Mutations in a minibinder against a nucleoside 2-deoxyribosyltransferase

The target was a nucleoside 2-deoxyribosyltransferase from Alphaproteobacteria.

Target sequence: MRIYLSGPISGASCEEIADWRMQAAAMLPAGVDVYDPASSPYDAELASDVPKTPSAALARLMHGRLVVDRNKHIIQSSDVMLANFLHSDRASIGSIGEIFWANAFRIPIVIVREQSGNVHDHAMLNAIASVVTSSLEGGCEAALNILGTDARVGGHG

Starting binder: EYEIDYFERIKGIIVIINNVFRENGELYAKIVAHKKDKNKWFSEFEFYKVDESLSEEENLEKAKEIAKELVKEVEEEYLEYKKELEQ

The two are predicted to dock like this:
């Protein structure tokens, strides 16, 4: 059973936003597959890209396409999306795209954001989310409640 | 502000009530019923207009009555799907 973590990669607060994915993984039981696309070395390389040649510019474009295709595939095989927008003051185009993929694949979506004043408080996101909650802990609990089946862990007693 | 946060599992159907938001000055909560069978989800939802003159608990009880109807709708959709597969 897999939880897909979605949210801005570059955050306002390094400690709070950079660490939230690790905090979520720590709150979740060991039998849950927690996928964090932002911890991938592939995404880190994309973020540091400064093209020096025409082939480097083409490689940067192909790299972005591979990230998109990889993430789409992983979302499609996930059981719930946990999207965290706490402390986000800009619309995250990447995360919104991932949410709509999850919606198209009919995967339940948990959105974590401030109850008011967050730019992601938007009619379309509110309509497709199964849960909107205001704490990361609440989001993880909601994701576990959705997953609540015997299919969590390979069967060793 | 109001925060409604409710989860229940009834006969394999997940009921979620929260997603409180404002639209044109009115406060709403979302009520969702989900059921998964293999790779297919069955879902119904409804928006509940929160009565801000009532407590959060009173509003939750009203939303739960709507949720009971959504559970029935999801059950009926699922049963109809199962009948079609048997044909």
């Amino acid at each position: 059973m897999r939880i897909y973590l979605s949210g801005p990669i570059s955050g306002a607060s390094c400690e709070e936003i950079a660490d939230w994915r690790m905090q979520a993984a720590a709150m979740l039981p060991a039998g849950v597959d927690v996928y964090d696309p932002a911890s991938s070395p592939y995404d880190a390389e994309l973020a540091s890209d400064v093209p020096k040649t025409p082939s480097a510019a083409l490689a940067r474009l192909m790299h972005g396409r591979l990230v998109v295709d990889r993430n789409k595939h992983i979302i499609q095989s996930s059981d719930v999306m946990l999207a965290n927008f706490l402390h986000s003051d800009r619309a995250s185009i990447g995360s919104i795209g991932e949410i709509f993929w999850a919606n198209a694949f009919r995967i339940p979506i948990v959105i974590v954001r401030e109850q008011s004043g967050n730019v992601h408080d938007h009619a379309m996101l509110n309509a497709i989310a199964s849960v909107v909650t205001s704490s990361l802990e609440g989001g993880c609990e909601a994701a576990l409640n959705i997953l609540g089946t015997d299919a969590r862990v390979g069967g060793h007693g | 502000e109001y925060e409604i946060d409710y989860f229940e599992r009834i006969k394999g159907i997940i009921v979620i009530i929260n997603n409180v938001f404002r639209e044109n000055g009115e406060l709403y909560a979302k009520i969702v019923a989900h059921k998964k069978d293999k790779n297919k989800w069955f879902s119904e939802f409804e928006f509940y207009k929160v009565d801000e003159s009532l407590s959060e608990e009173e509003n939750l009880e009203k939303a739960k009555e709507i949720a009971k109807e959504l559970v029935k709708e999801v059950e009926e959709e699922y049963l109809e799907y199962k009948k079609e597969l048997e044909q």

All structures and binding effects described here were computed, not measured.

The first variant changed the binder's asparagine 18 to leucine, asparagine 19 to threonine and phenylalanine 21 to glutamine. Predicted affinity decreased sharply, and no reliable complex emerged. In the starting design, the first parent, the asparagines had hydrogen-bonded to the target backbone at Val132 and Asn126, respectively. Leucine cannot form side-chain hydrogen bonds, a plausible cause, although the mutations were not tested separately.

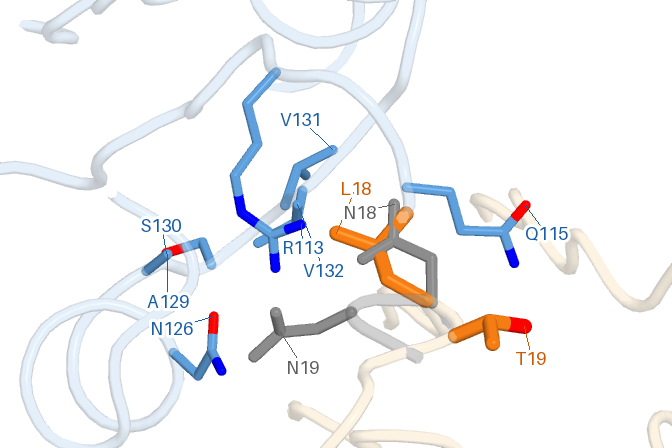
Asparagine 18 to leucine and asparagine 19 to threonine, overlaid on the parent's pose near target Asn126 and Val132, with old side chains gray, new ones orange and target residues blue. Each close-up shows one of several predicted models, with close polar atoms joined by dashes; the text counts only contacts that most of the models share.

Changing phenylalanine 7 to lysine, arginine 9 to leucine and serine 43 to aspartate made the binder far less likely to bind, by the model. Phe7 had rested against the target's Asn145, while Arg9 hydrogen-bonded to that residue's backbone. Losing both the ring and the donor may explain why the binder found no dependable position.

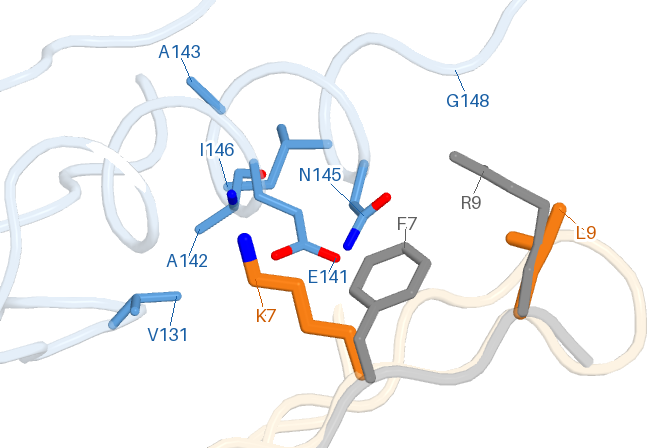
Phenylalanine 7 to lysine and arginine 9 to leucine, overlaid on the parent's pose near target Asn145 and Ile146.

With isoleucine 14 to valine, asparagine 18 to methionine and phenylalanine 42 to asparagine, the modelled interface deteriorated and its geometry became uncertain. Valine offered less reach toward the target's Ile146, and methionine could not replace the amide bonded to the target's Val132 backbone. Phe42 had made no lasting contact.

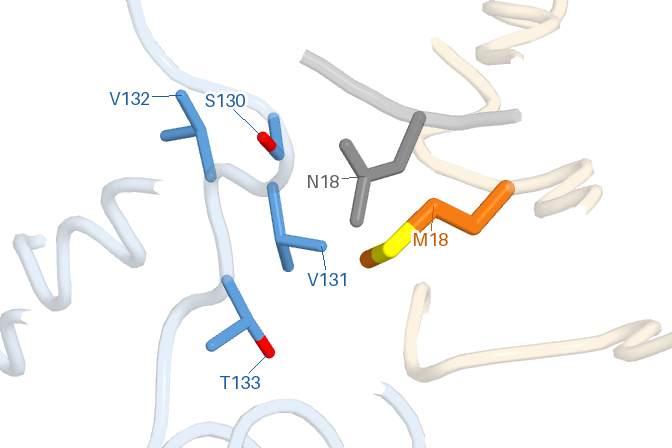
Asparagine 18 to methionine, beside target Val131 and Val132.

The combination of phenylalanine 7 to histidine, phenylalanine 21 to asparagine and lysine 30 to phenylalanine was predicted to be very harmful. No credible arrangement remained. Lys30 had donated hydrogen bonds to the backbone of the target's Ala127 and Ala129, which a phenyl ring cannot do, though the other mutations may have contributed.

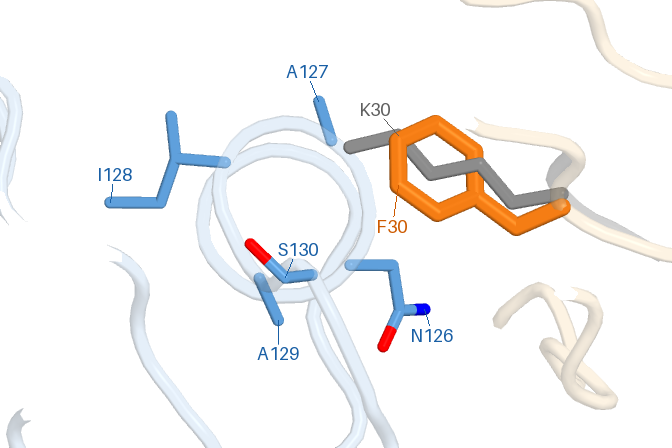
Lysine 30 to phenylalanine, overlaid on the parent's pose near target Ala127 and Ala129.

Glutamate 1 to phenylalanine, phenylalanine 21 to leucine and lysine 30 to glutamine were together predicted to be harmless, but offered no gain, and the parent stayed. Leu21 preserved the contact with the target's Asn126, whereas Gln30 lost the lysine's hydrogen bonds. New packing, of Phe1 against the target's Gln115 and Phe7 against its Val131 and Ala142, may have compensated.

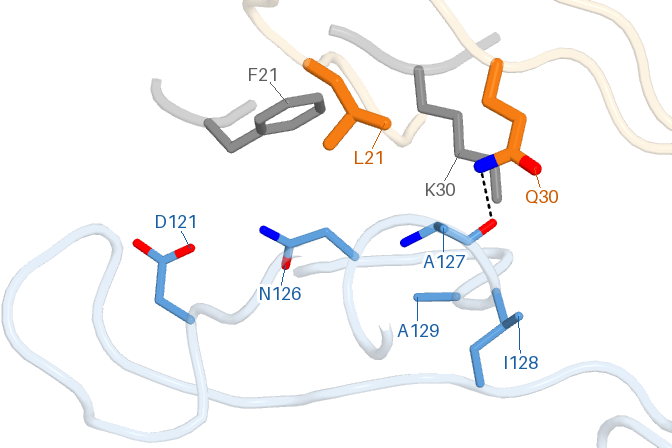
Lysine 30 to glutamine and phenylalanine 21 to leucine, near target Asn126, Ala127 and Ala129.

Predicted affinity decreased with glutamate 1 to methionine, asparagine 18 to aspartate and lysine 36 to arginine, and the binder's placement became unreliable. Aspartate resembles asparagine in shape but cannot donate a hydrogen bond, which may have mattered beside the target's Val132 backbone. Arginine kept the charge with which Lys36 had paired with the target's Asp79, but altered its geometry.

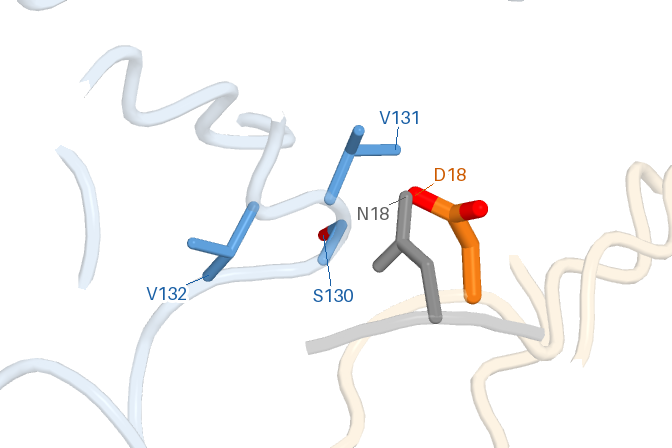
Asparagine 18 to aspartate, beside target Val131 and Val132.

Aspartate 5 to valine, phenylalanine 21 to serine and lysine 30 to arginine were predicted to boost binding, and this variant became the parent. Arg30 hydrogen-bonded to the backbone of the target's Asn126 and Ala129 and lay against Ala129 and Ser130. A guanidinium group, with its several donors, is well suited to bridging backbone carbonyls. Ser21 hydrogen-bonded to the target's Asn126, and Val5 grazed its Val131 and Thr133. The binder's Glu3 gained bonds to the target's Thr133 and Ser134, while Asn19 lost its contacts. No single mutation could be credited.

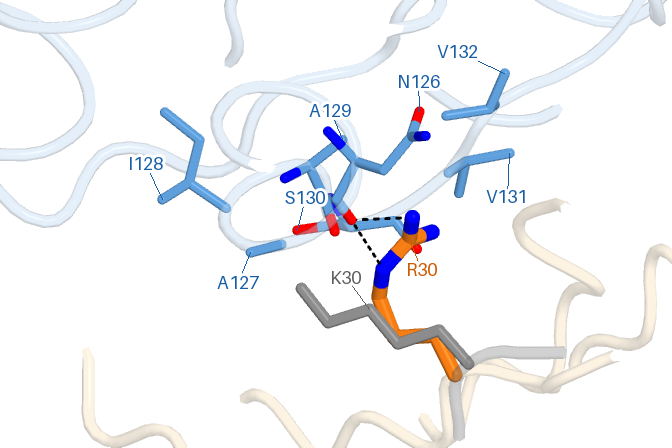
Lysine 30 to arginine, near target Asn126, Ala129 and Ser130.

The modelled interface deteriorated badly with asparagine 18 to isoleucine, asparagine 19 to histidine and lysine 36 to histidine, leaving no trustworthy complex. Asn19 had already disengaged, so suspicion fell more on losing the Asn18 bond to the target's Val132 and the Lys36 salt bridge to its Asp79. Histidine is shorter than lysine and mostly uncharged.

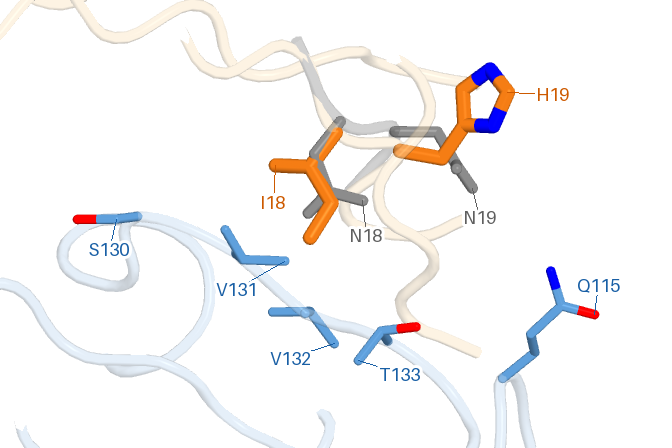
Asparagine 18 to isoleucine and asparagine 19 to histidine, overlaid on the parent's pose near target Val131 and Val132.

On its own, isoleucine 16 to alanine was predicted to diminish binding. The isoleucine had covered the target's Val131 and Ile146, whereas alanine only brushed Val131. Neighboring contacts shifted too, with the binder's Trp41 leaving the target's Ile146. This nonpolar patch apparently needed more than a methyl group.

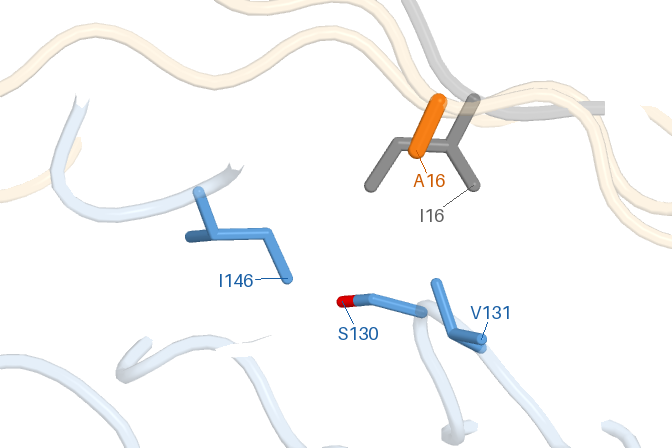
Isoleucine 16 to alanine, facing target Val131 and Ile146.

A variant carrying glutamate 3 to tyrosine, isoleucine 16 to phenylalanine and glutamate 23 to aspartate was much less likely to bind, by the model, and had no well-defined placement. Tyrosine removed the carboxylate bonded to the target's Thr133 and Ser134. Phenylalanine may also have been too bulky for the space beside the target's Val131 and Ile146.

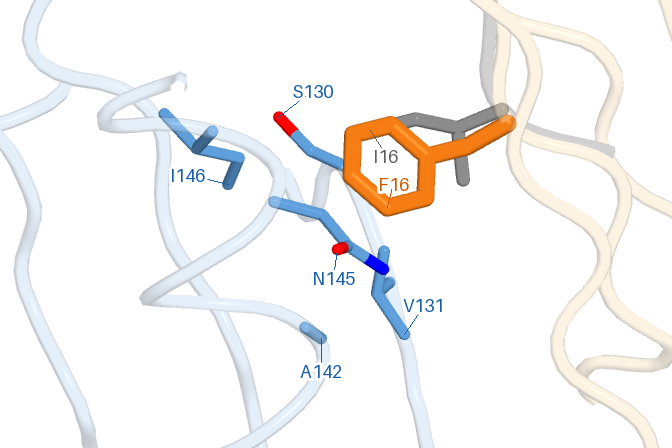
Isoleucine 16 to phenylalanine, facing target Val131 and Ile146.

The single mutation arginine 30 to histidine was predicted to be harmful. Histidine kept a hydrogen bond to the target's Asn126 backbone but lost the bond to Ala129 and the packing against Ala129 and Ser130. The binder's Glu3 also lost its hydrogen bonds, although Asn19 regained contact. The shorter side chain seemed unable to span the site as arginine had.

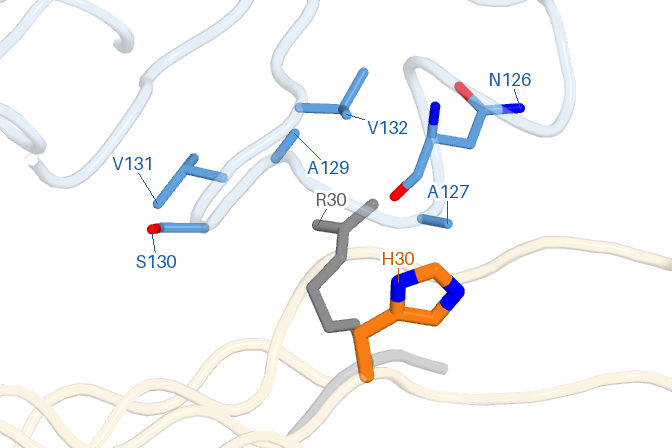
Arginine 30 to histidine, near target Asn126, Ala129 and Ser130.

When arginine 9 was changed to tyrosine, predicted affinity decreased. Tyrosine retained a hydrogen bond to the target's Asn145 backbone and added both a bond and packing at its Gly148, so the contacts did not explain the loss. Arginine's charge or flexibility may have mattered.

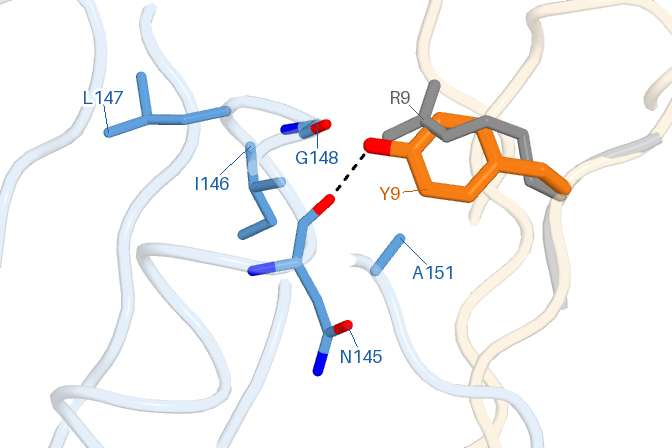
Arginine 9 to tyrosine, near target Asn145 and Gly148.

Together, glutamate 3 to aspartate, arginine 30 to alanine and lysine 36 to glycine were predicted to diminish binding greatly. The model could not settle on a complex. Each mutation shortened or removed a polar anchor, respectively those to the target's Thr133 and Ser134, its Asn126 and Ala129 backbone, and its Asp79.

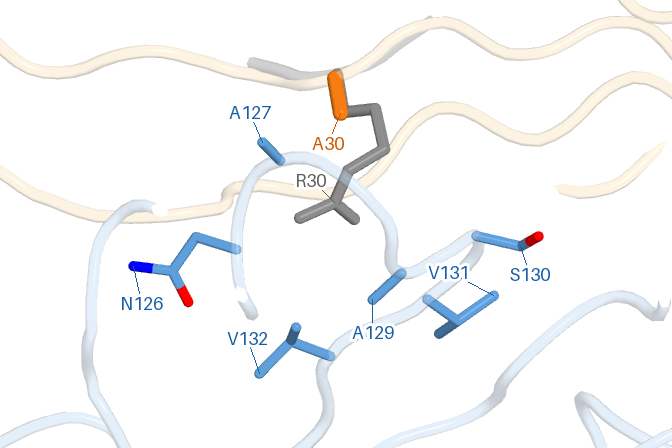
Arginine 30 to alanine, overlaid on the parent's pose near target Asn126 and Ala129.

With asparagine 19 to glutamine, valine 20 to histidine and lysine 49 to leucine, the modelled interface improved, and all three were carried forward. None of the new side chains touched the target consistently, and Val20's contact with the target's Asn126 was lost. The binder's Glu3 gained packing against the target's Thr133, but Glu23 approached the like-charged target residue Asp121. These contacts gave no clear reason for the gain.

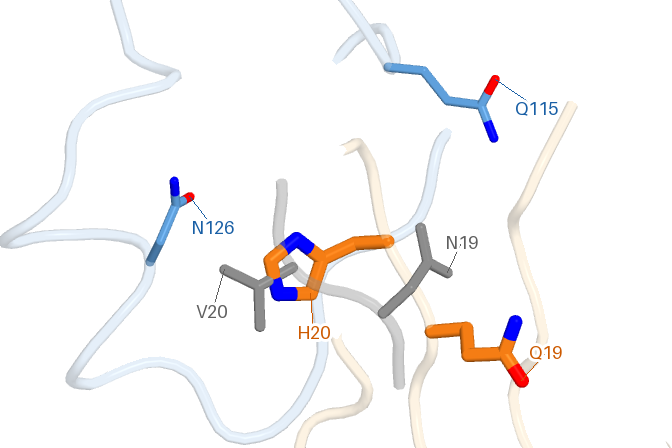
Valine 20 to histidine and asparagine 19 to glutamine, with target Gln115 and Asn126.

Alanine 29 to isoleucine increased predicted affinity and was kept in the parent. Neither residue made lasting contact with the target, and the only change noted was that the binder's Trp41 stopped resting against the target's Arg106. Isoleucine favors β-strands and may have steadied the strand carrying Arg30, an indirect effect that the contacts could not confirm.

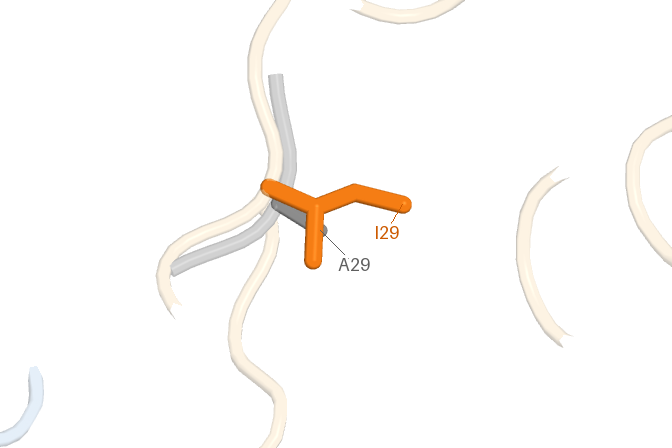
Alanine 29 to isoleucine, with no target residue close enough to draw.

The modelled interface deteriorated severely with tyrosine 2 to phenylalanine, lysine 36 to glutamate and phenylalanine 47 to histidine, and no convincing complex formed. Glutamate put a negative charge where lysine had paired with the target's Asp79, probably turning attraction into repulsion. Histidine also made the contact with the target's Ala127 more polar, while Tyr2 had been only marginally involved.

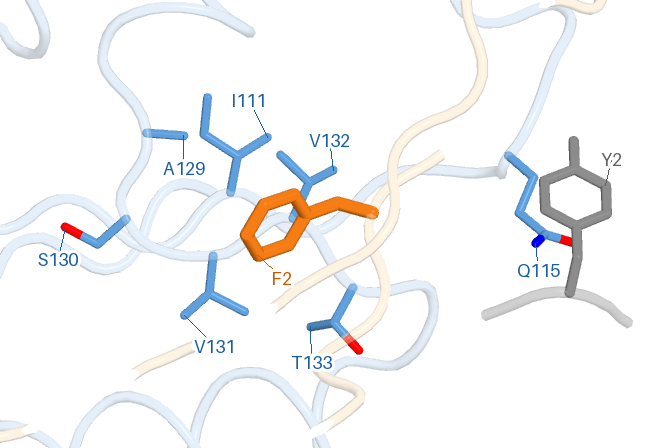
Tyrosine 2 to phenylalanine, overlaid on the parent's pose near target Gln115.

Lysine 11 to glutamate left predicted affinity essentially unchanged and was not kept. Neither side chain engaged the target, which probably explains why this loop position tolerated a charge reversal. New hydrogen bonds elsewhere, including one from the binder's His20 to the target's Arg113, brought no net benefit.

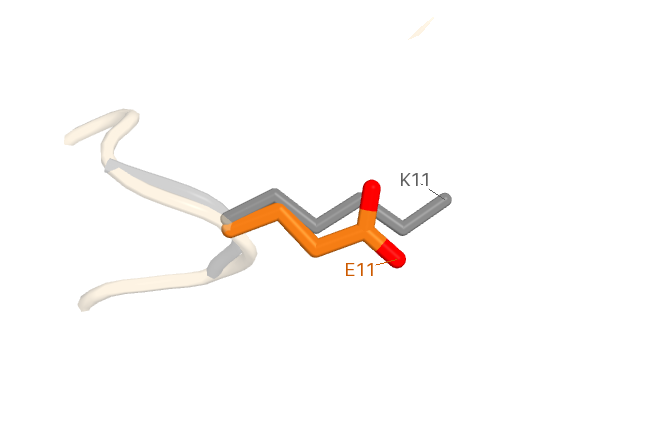
Lysine 11 to glutamate, with no target residue close enough to draw.

Tyrosine 28 to phenylalanine was predicted to be harmless, with no advantage over the parent, which was retained. Tyrosine had only skimmed the target's Asn126, and phenylalanine made no persistent contact, so the hydroxyl appeared dispensable.

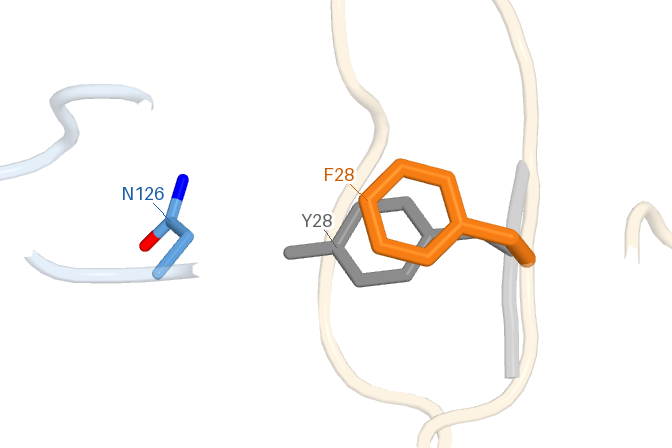
Tyrosine 28 to phenylalanine, near target Asn126.

The best design overall was the variant that introduced Ile29, which also carried Val5, Gln19, His20, Ser21, Arg30 and Leu49. Its predicted binding was far better than that of the starting design, and its interface was modelled with confidence.

Final binder: EYEIVYFERIKGIIVIINQHSRENGELYIRIVAHKKDKNKWFSEFEFYLVDESLSEEENLEKAKEIAKELVKEVEEEYLEYKKELEQ

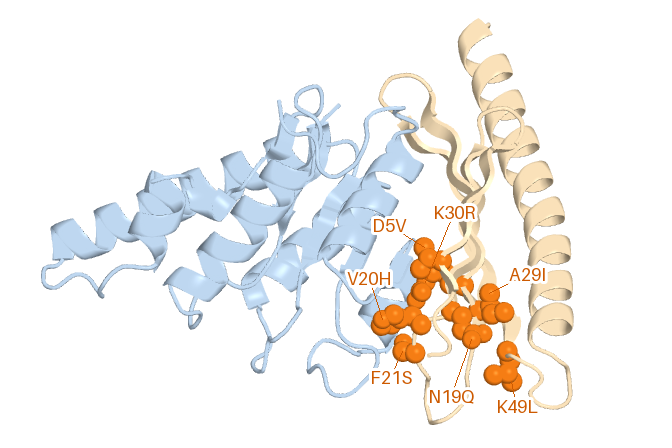
The final complex, with the target pale blue, the binder pale orange and side chains that differ from the start as orange spheres.

Against this target, the predictions favored a nonpolar center surrounded by polar anchors. The binder's Phe7, Ile14, Ile16 and Trp41 covered the target surface around Val131, Ala142 and Ile146. Position 16 suited a medium-sized branched side chain: alanine was unfavorable, and phenylalanine appeared only in a much poorer variant. Exposed target backbone called for hydrogen-bonding side chains, with arginine at binder position 30 for Asn126 and Ala129, arginine at 9 for Asn145, and asparagine at 18 for Val132. Single mutations supported both arginines, over histidine and tyrosine respectively.

The predictions also favored keeping the binder's Lys36 opposite the target's Asp79 and Glu3 beside its Thr133 and Ser134. Every variant that replaced Glu3, Asn18 or Lys36 fared worse, although each carried other mutations too. In the final model, the binder's His20 and Ser21 hydrogen-bonded to the target's Arg113, but the contact at position 20 had varied between models. Away from the interface, isoleucine was preferred to alanine at binder position 29. The changes to avoid, by these predictions, were shrinking the nonpolar center, removing donors that face target backbone and placing an acid opposite the target's Asp79.